# Fitting an antibody Fv to a nucleotidyltransferase domain

A histidine in a loop just past the end of a helix is the landmark of this site on a nucleotidyltransferase domain-containing protein from the Patescibacteria group.

Target: MDQQTLLSDTPKNLIEKYRKVLKANNVAFDKMIVFGSFAKKTQHMASDLDVCVVSKEFGKDAFAEMIMLAKYAAQVDSLIEPHPYSPQDLADKWDPLAHEIRIHGIIIQ

Starting Fv: VH: EVQLQQSGVELVRAGSSVKMSCKASGYTSTDFGMNWVKQRPGQGLEWIGYNNTFIDIIAYNEKFKGKTTLTVDKSSSTAYMQLRSLTSEDSAVYFCARPDEETMAAIFRYWGQGTTLTVSS VL: DIQMTQIPSSLSASLGDRVSISCRASQDIRNYINWYQQKPDGTIKLLIYFADNLHSGVPSRFSGSGSGTDYSLTISNLEQEDIATYFCQQVYSDAFTFGGGTKLEIK

This is the structural model for those sequences.
């Protein structure tokens, strides 16, 4: 069930564009995982596209990592909301967002 | 079409170990997640754990820690479950199950046919 | 672990009937509940995911509802092929747990 949103393109196309922007800027990452309302199919008109960016290089300075990812996301679509995670951080059972990503996340190729 | 093919019936002696397999076909990705579920005769379903290669996480139901080891061979798209120190309580049908290729959600869309394990004394 | 209490444990109904199966969680699971059908030959299929989303290919006579701790699966206009055991499963916590199952028989 697709609903009308303010995204400039489909989630799949936006993720592909975002991958390309990150690669062009030498940002090392392993995977992208969509979560939140788009993964649960509860999105509405103004919903953000929540994207977990997984990299073994993340987890050193989360604030700086978030700012860098958001800078590149804005070049693609301002509704992309990136979240940096290392694989270890994603396994943290006490982190509610990591839990959400683990049970609701989808990988868009 | 996505299919999960499980290894055949196992008859094993108490105290030994068994390793059963679940081979996935119809996928285009080498990454996958695989859940394992136990069903004793006349009883319900019990989640054992999962091995998720997308994020390199293996998780176990606490009840099955120490009893169970989950592994994956990505090159053959095959997941394995090893049970050790077998007792009659381990006699059951064991299922593998997983979500769609594009999701990590615990929505078990695909199920194997089950492997029947009988533990004899 | 989150306990799932499923009732009834067995149910007998006639073709064309409407039946409901209930699952109660020991805590709020925020609609993170799935429903499965296990046929007499042992095969298992997904029916409903996340409380009320009908899985592709499942007949529309199956529906899910509920919120918080209380959820139900409803089967309308029962058909012979609906003879099965039905299970709910919570997926809110990291230790996914199933309800005890409901064996449906048709007279």
């Amino acid at each position: 069930m697709d609903q009308q949103t303010l995204l400039s393109d489909t989630p799949k196309n936006l993720i592909e564009k975002y991958r390309k922007v990150l690669k062009a800027n030498n940002v090392a990452f392993d995977k992208m995982i969509v979560f939140g309302s788009f993964a649960k199919k509860t999105q509405h008109m103004a919903s953000d596209l929540d994207v977990c960016v997984v990299s073994k290089e993340f987890g050193k300075d989360a604030f700086a990592e978030m700012i860098m990812l958001a800078k590149y996301a804005a070049q693609v679509d301002s509704l992309i909301e990136p979240h940096p995670y290392s694989p270890q951080d994603l396994a943290d059972k006490w982190d509610p967002l990591a839990h959400e990503i683990r049970i609701h996340g989808i990988i868009i190729q | 079409e996505v299919q999960l093919q499980q290894s055949g019936v196992e008859l094993v002696r108490a105290g030994s170990s068994v390793k059963m397999s679940c081979k996935a076909s119809g996928y285009t990705s080498t990454d996958f997640g695989m859940n394992w579920v136990k069903q004793r005769p006349g009883q319900g379903l019990e989640w054992i754990g999962y091995n998720n290669t997308f994020i390199d996480i293996i998780a176990y139901n606490e009840k099955f820690k120490g009893k169970t080891t989950l592994t994956v061979d990505k090159s053959s798209s095959t997941a394995y479950m090893q049970l050790r120190s077998l007792t009659s309580e381990d006699s059951a049908v064991y299922f593998c199950a997983r979500p769609d290729e594009e999701t990590m959600a615990a929505i078990f869309r695909y199920w194997g046919q089950g492997t029947t394990l009988t533990v004899s004394s | 672990d989150i306990q799932m209490t499923q009732i009834p444990s067995s149910l007998s109904a006639s073709l064309g009937d409407r039946v409901s199966i209930s699952c109660r969680a020991s805590q709020d699971i925020r609609n993170y509940i799935n429903w499965y059908q296990q046929k007499p030959d042992g095969t298992i299929k997904l029916l409903i995911y996340f409380a009320d989303n009908l899985h592709s290919g499942v007949p529309s006579r199956f529906s899910g509802s509920g919120s918080g701790t209380d959820y139900s699966l409803t089967i309308s206009n029962l058909e012979q092929e609906d003879i099965a055991t039905y299970f709910c499963q919570q997926v809110y916590s990291d230790a996914f747990t199933f309800g005890g199952g409901t064996k449906l028989e048709i007279k």

Numbering runs sequentially along each chain, and antibody residues carry a VH or VL label. Nothing here has been made or assayed: structures and binding outcomes are all computed.

That histidine, target H104, initially packs against VL Y32, VL F50 and VH A105. Nearby, CDR-H3 forms backbone hydrogen bonds with target I103, G105 and I107. Each mutant is compared with the parent sequence, meaning the best design so far.

## 1. VL Y32R and VL S93A

This mutant ranks worse. In the parent sequence, VL Y32 in CDR-L1 hydrogen-bonds to target K40 and E100 and packs against K40 and H104, while VL S93 only grazes target H99. Arginine removes the ring and may repel the lysine, but the mutant has no reliable pose to confirm this.

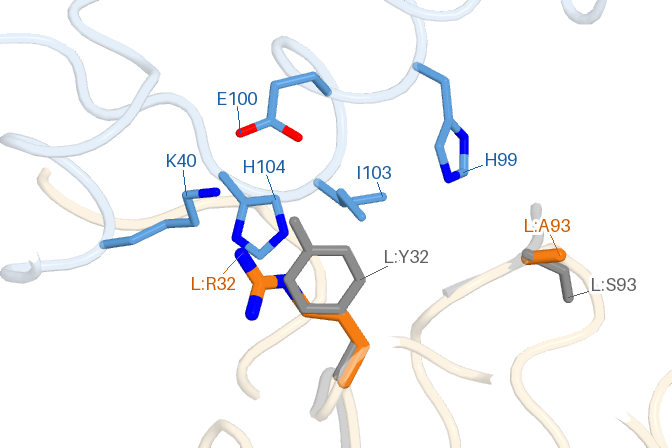
VL Y32R and S93A overlaid on the parent pose near target K40, H99 and H104, with old side chains gray, new ones orange and target residues blue. Only one of the repeated predictions is pictured each time, with dashes for its possible hydrogen bonds; the text counts only contacts that most of the models share.

## 2. VH T103V, VH A106G and VL Y92L

These changes are predicted to destabilize the complex. VH T103 makes little contact, whereas VH A106 and VL Y92 hydrogen-bond through their backbones to target I103 and H99, respectively. Glycine might loosen CDR-H3, although the new pose is too uncertain to single out a cause.

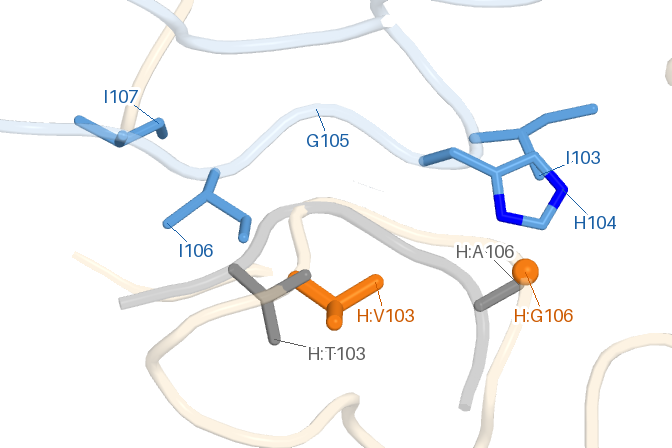
VH T103V and A106G beside target I103 through I107.

## 3. VH T53G and VH I55Y

The pair ranks worse than the parent sequence. Both lie in CDR-H2, where VH T53 has no persistent contact and VH I55 packs against target L90 and R102. Tyrosine could crowd that patch and glycine could make the loop floppier; no dependable pose emerges.

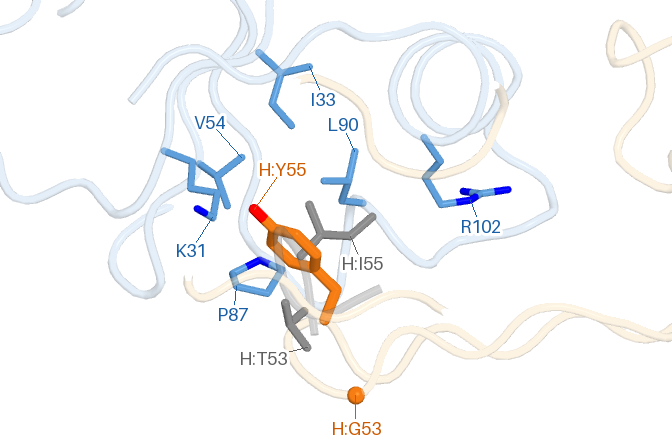
VH I55Y and T53G with target P87, L90 and R102.

## 4. VH E102D and VL F96T

Together these are predicted to stabilize the complex. The shorter acid at VH 102 keeps its backbone hydrogen bond with target I107, while threonine at VL 96 gives up the ring's packing on target I103. Hydrogen bonds from VH A106 to target I103 and VL D94 to target H99 also disappear. The contacts do not explain the gain, but both changes enter the parent sequence.

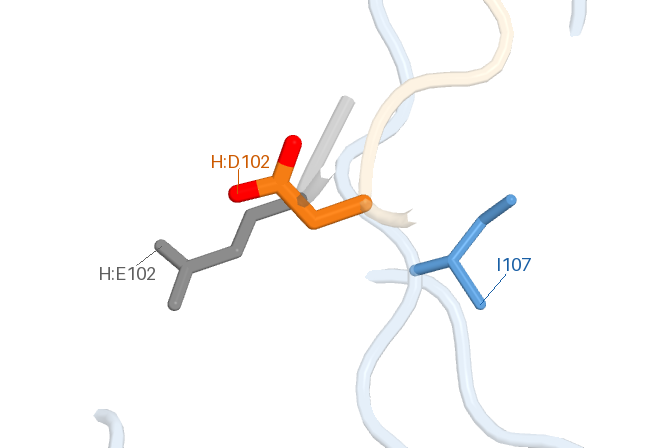
VH E102D beside target I107.

## 5. VH D31Y, VH D56M and VL D94E

This mutant ranks far worse and cannot be placed with confidence. Previously, VH D31 and VL D94 form salt bridges with target K31 and R102, respectively, and VH D56 brushes target K56. Glutamate preserves the charge at VL 94 but may overreach; losing the VH acids could also matter.

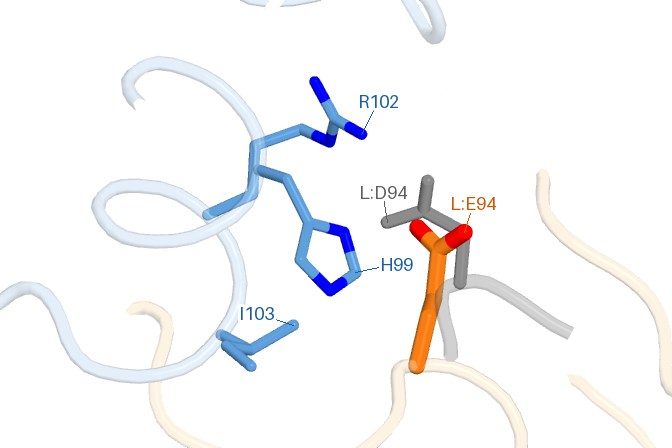
VL D94E near target H99, R102 and I103.

## 6. VH G33F, VH D102E and VH T103K

The prediction is a strongly destabilized complex, with no trustworthy pose. In the parent sequence, VH D102 pairs with the backbone of target I107, and VH T103 hydrogen-bonds to that of G105. Lysine lacks threonine's hydroxyl, and a ring replacing VH G33, which has no lasting target contact, might crowd neighboring loops.

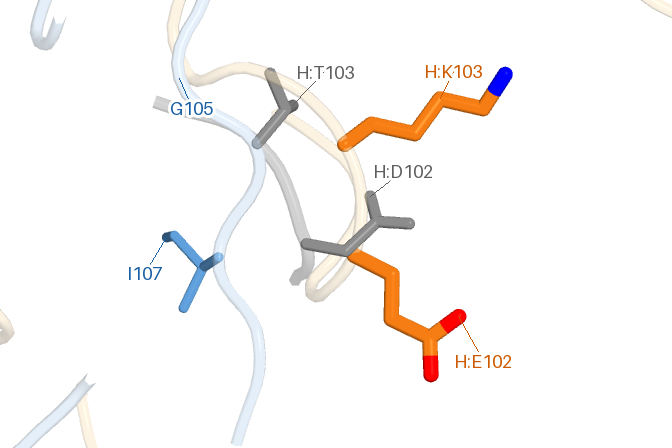
VH D102E and T103K superimposed on the parent pose by target G105 and I107.

## 7. VH F54T and VL D94K

These changes rank far worse. VH F54 covers target K31 and I107, a surface threonine is probably too small to span. Lysine at VL 94 replaces the acid paired with target R102 with a like charge. Either could hurt, and the mutant's placement is unresolved.

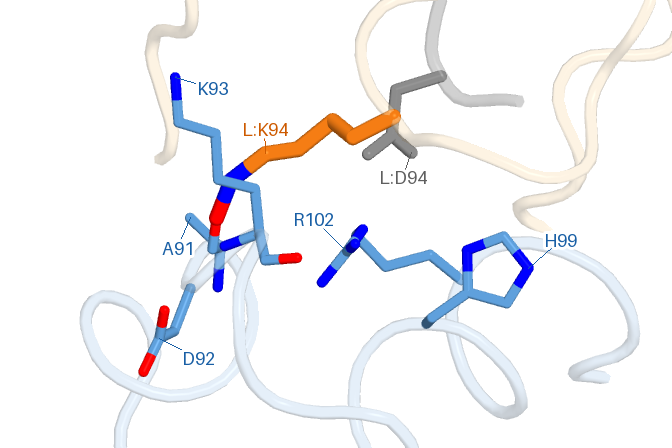
VL D94K with target D92, H99 and R102.

## 8. VH D31Q, VH I57M and VL Y92L

This combination ranks far better and becomes the parent sequence. VH Q31 loses the salt bridge and only skims target K31, while VH M57 packs on target A91 as isoleucine did. VL L92 keeps the backbone hydrogen bond to target H99 without tyrosine's packing.

Those contacts offer no clear reason for the gain. VL Y92L also appears in mutant 2, a reminder that a grouped result is no verdict on one change.

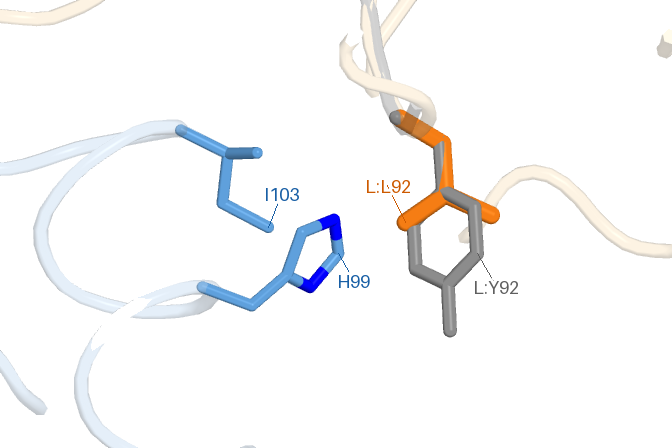
VL Y92L next to target H99 and I103.

## 9. VH S29F, VH A105P and VL V91T

A large destabilization is predicted. The original residues touch the target only lightly: VH S29 at K31, VH A105 along R102 to G105, and VL V91 at I103. With no credible new pose, one guess is that proline distorts the CDR-H3 backbone.

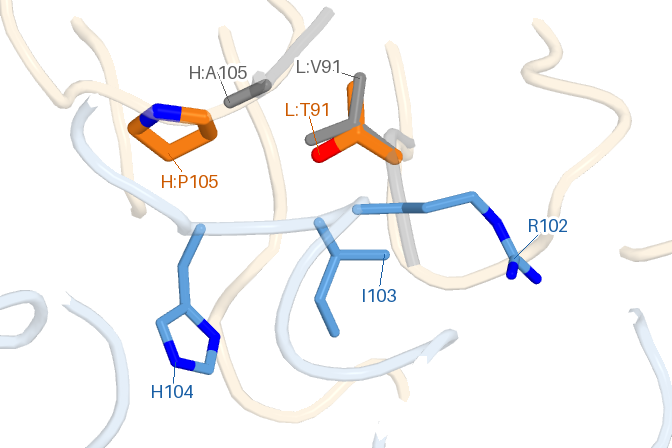
VH A105P and VL V91T laid over the parent pose near target R102, I103 and H104.

## 10. VH E101M, VL Y32R and VL L92R

The mutant ranks far worse, and its pose is uncertain. VH E101 and VL L92 supply backbone hydrogen bonds to target Q109 and H99, respectively. VL Y32 now packs on target I103 and H104 in the parent sequence and hydrogen-bonds to H104. As in mutant 1, losing that ring may be costly, as may adding positive charge near target K40.

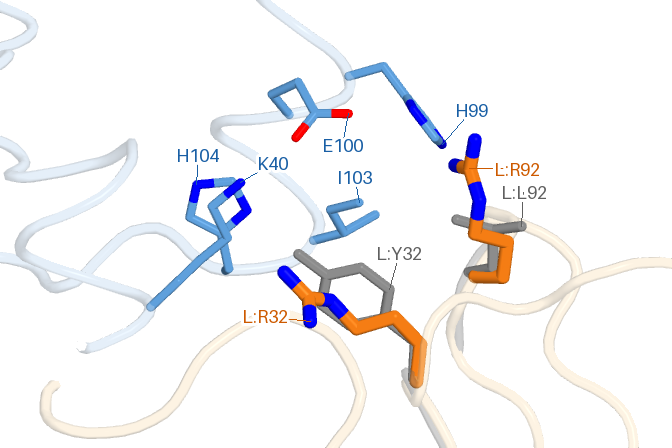
VL Y32R and L92R overlaid on the parent pose around target K40, H99 and H104.

## 11. VH I55L, VH E101A and VL L92N

These are predicted to destabilize the complex substantially. VH L55 retains packing on target L90 but loses P87. VH A101 loses the hydrogen bond to target Q109 and just grazes I107, while VL N92 keeps its bond to target H99.

Elsewhere, VL Y32 gains packing on target K40, and VL R30 no longer sits near that like charge. The VH losses plausibly outweigh these benefits.

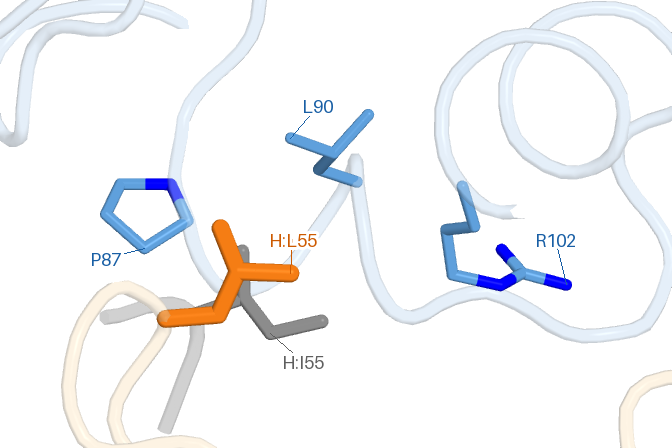
VH I55L against target P87, L90 and R102.

## 12. VH M104L and VL R30K

This pair ranks worse. Leucine at VH 104 keeps the backbone bond with target G105 and packing on R102 and I107, but exchanges packing on I33 and G105 for I101. Unbranched methionine may fit this hollow better.

VL K30 loses arginine's salt bridge with target E100, along with its unfavorable proximity to K40. VL Y32 also stops packing on target H104, while VH I55 gains target R102.

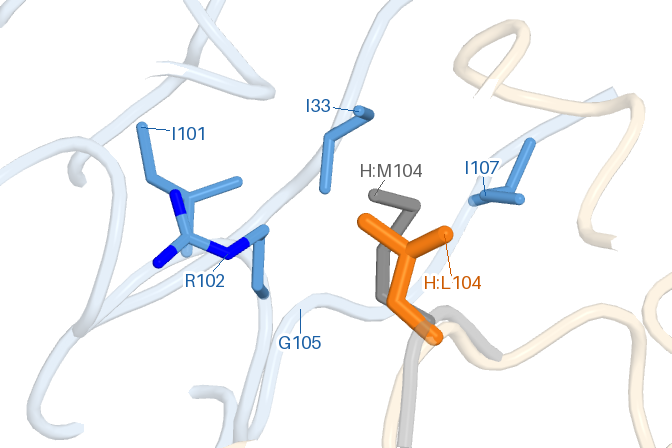
VH M104L among target I33, I101, R102, G105 and I107.

## 13. VH E101D, VL Y32F and VL D94N

Although conservative, these changes rank far worse and yield no convincing pose. VL F32 lacks the hydroxyl available to bond with target H104, and VL N94 lacks the charge that pairs with target R102. Shortening VH E101 might also disturb its backbone bond to target Q109.

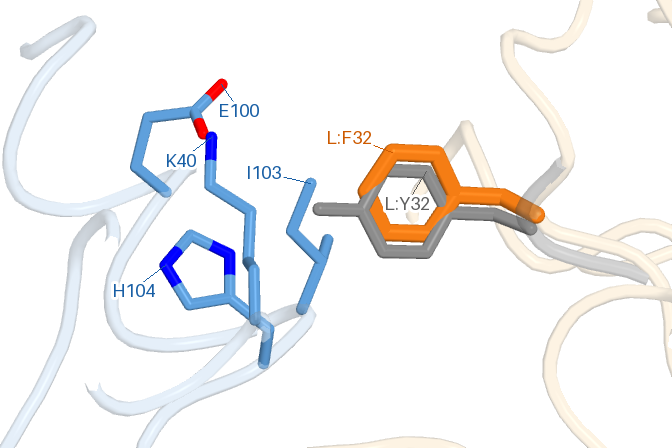
VL Y32F superimposed on the parent pose near target K40, E100, I103 and H104.

## 14. VH T103E and VH A105P

The complex is predicted to be much less stable. Both original residues rest lightly against the target around G105, flanking VH M104. The pose is unresolved, but proline again accompanies a large drop, consistent with a strained CDR-H3; the added charge may contribute.

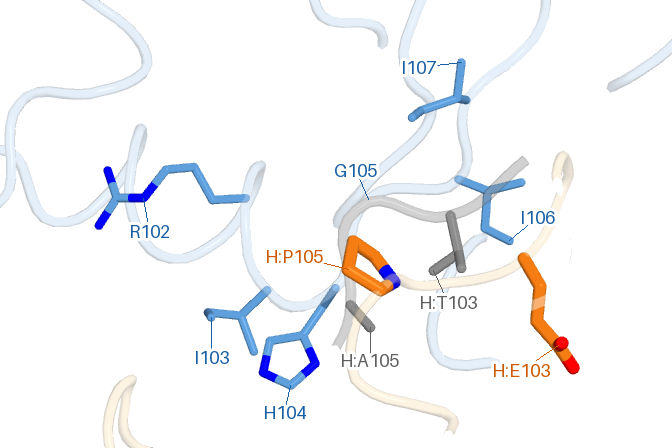
VH A105P and T103E along target R102 through I107.

## 15. VH A105D, VL R30E and VL Y32L

This mutant ranks far worse, without a reliable placement. VL E30 could attract target K40 but repel E100, arginine's salt-bridge partner. VL L32 removes the aromatic ring from target I103 and H104, and VH D105 introduces charge where alanine lay close to the target loop.

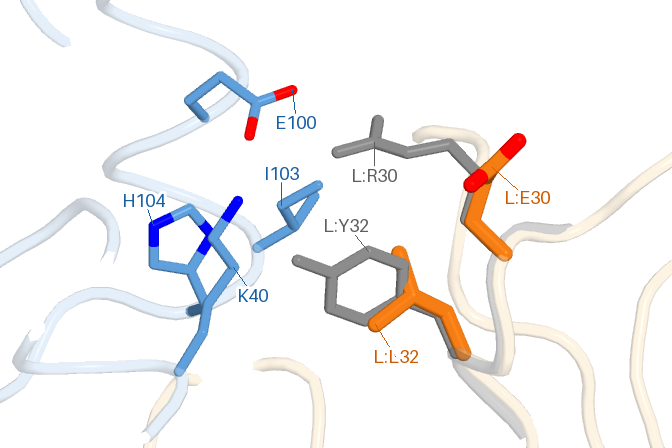
VL Y32L and R30E laid over the parent pose by target K40, E100 and H104.

## The resulting design

Mutant 8 is the best overall. It carries VH D31Q, I57M and E102D with VL Y92L and F96T, and ranks far better than the start, with a moderately confident predicted interface.

Final Fv: VH: EVQLQQSGVELVRAGSSVKMSCKASGYTSTQFGMNWVKQRPGQGLEWIGYNNTFIDMIAYNEKFKGKTTLTVDKSSSTAYMQLRSLTSEDSAVYFCARPDEDTMAAIFRYWGQGTTLTVSS VL: DIQMTQIPSSLSASLGDRVSISCRASQDIRNYINWYQQKPDGTIKLLIYFADNLHSGVPSRFSGSGSGTDYSLTISNLEQEDIATYFCQQVLSDATTFGGGTKLEIK

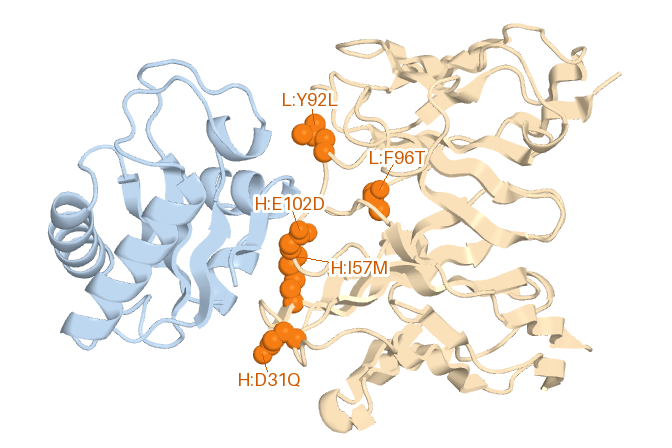
The final complex, with the target pale blue, the Fv pale orange and changed side chains as orange spheres.

## What this target wants

The predictions favor a CDR-H3 whose backbone follows target G105, I107 and Q109, with glutamate at VH 101, aspartate at VH 102 and methionine at VH 104. Hydrophobic side chains at VH 54, 55 and 57 cover target I33 and I107, P87 and L90, and A91, respectively.

On VL, they favor aromatic Y32 and F50 against target H104, R30 opposite target E100, D94 opposite target R102, and a backbone bond from position 92 to target H99. The VH salt bridge to target K31 and the ring at VL 96 appear dispensable.

Avoid proline at VH 105, and be wary of replacing VL Y32 or VL D94, even conservatively. Every mutant that does so ranks worse, although each carries other changes that could share the blame.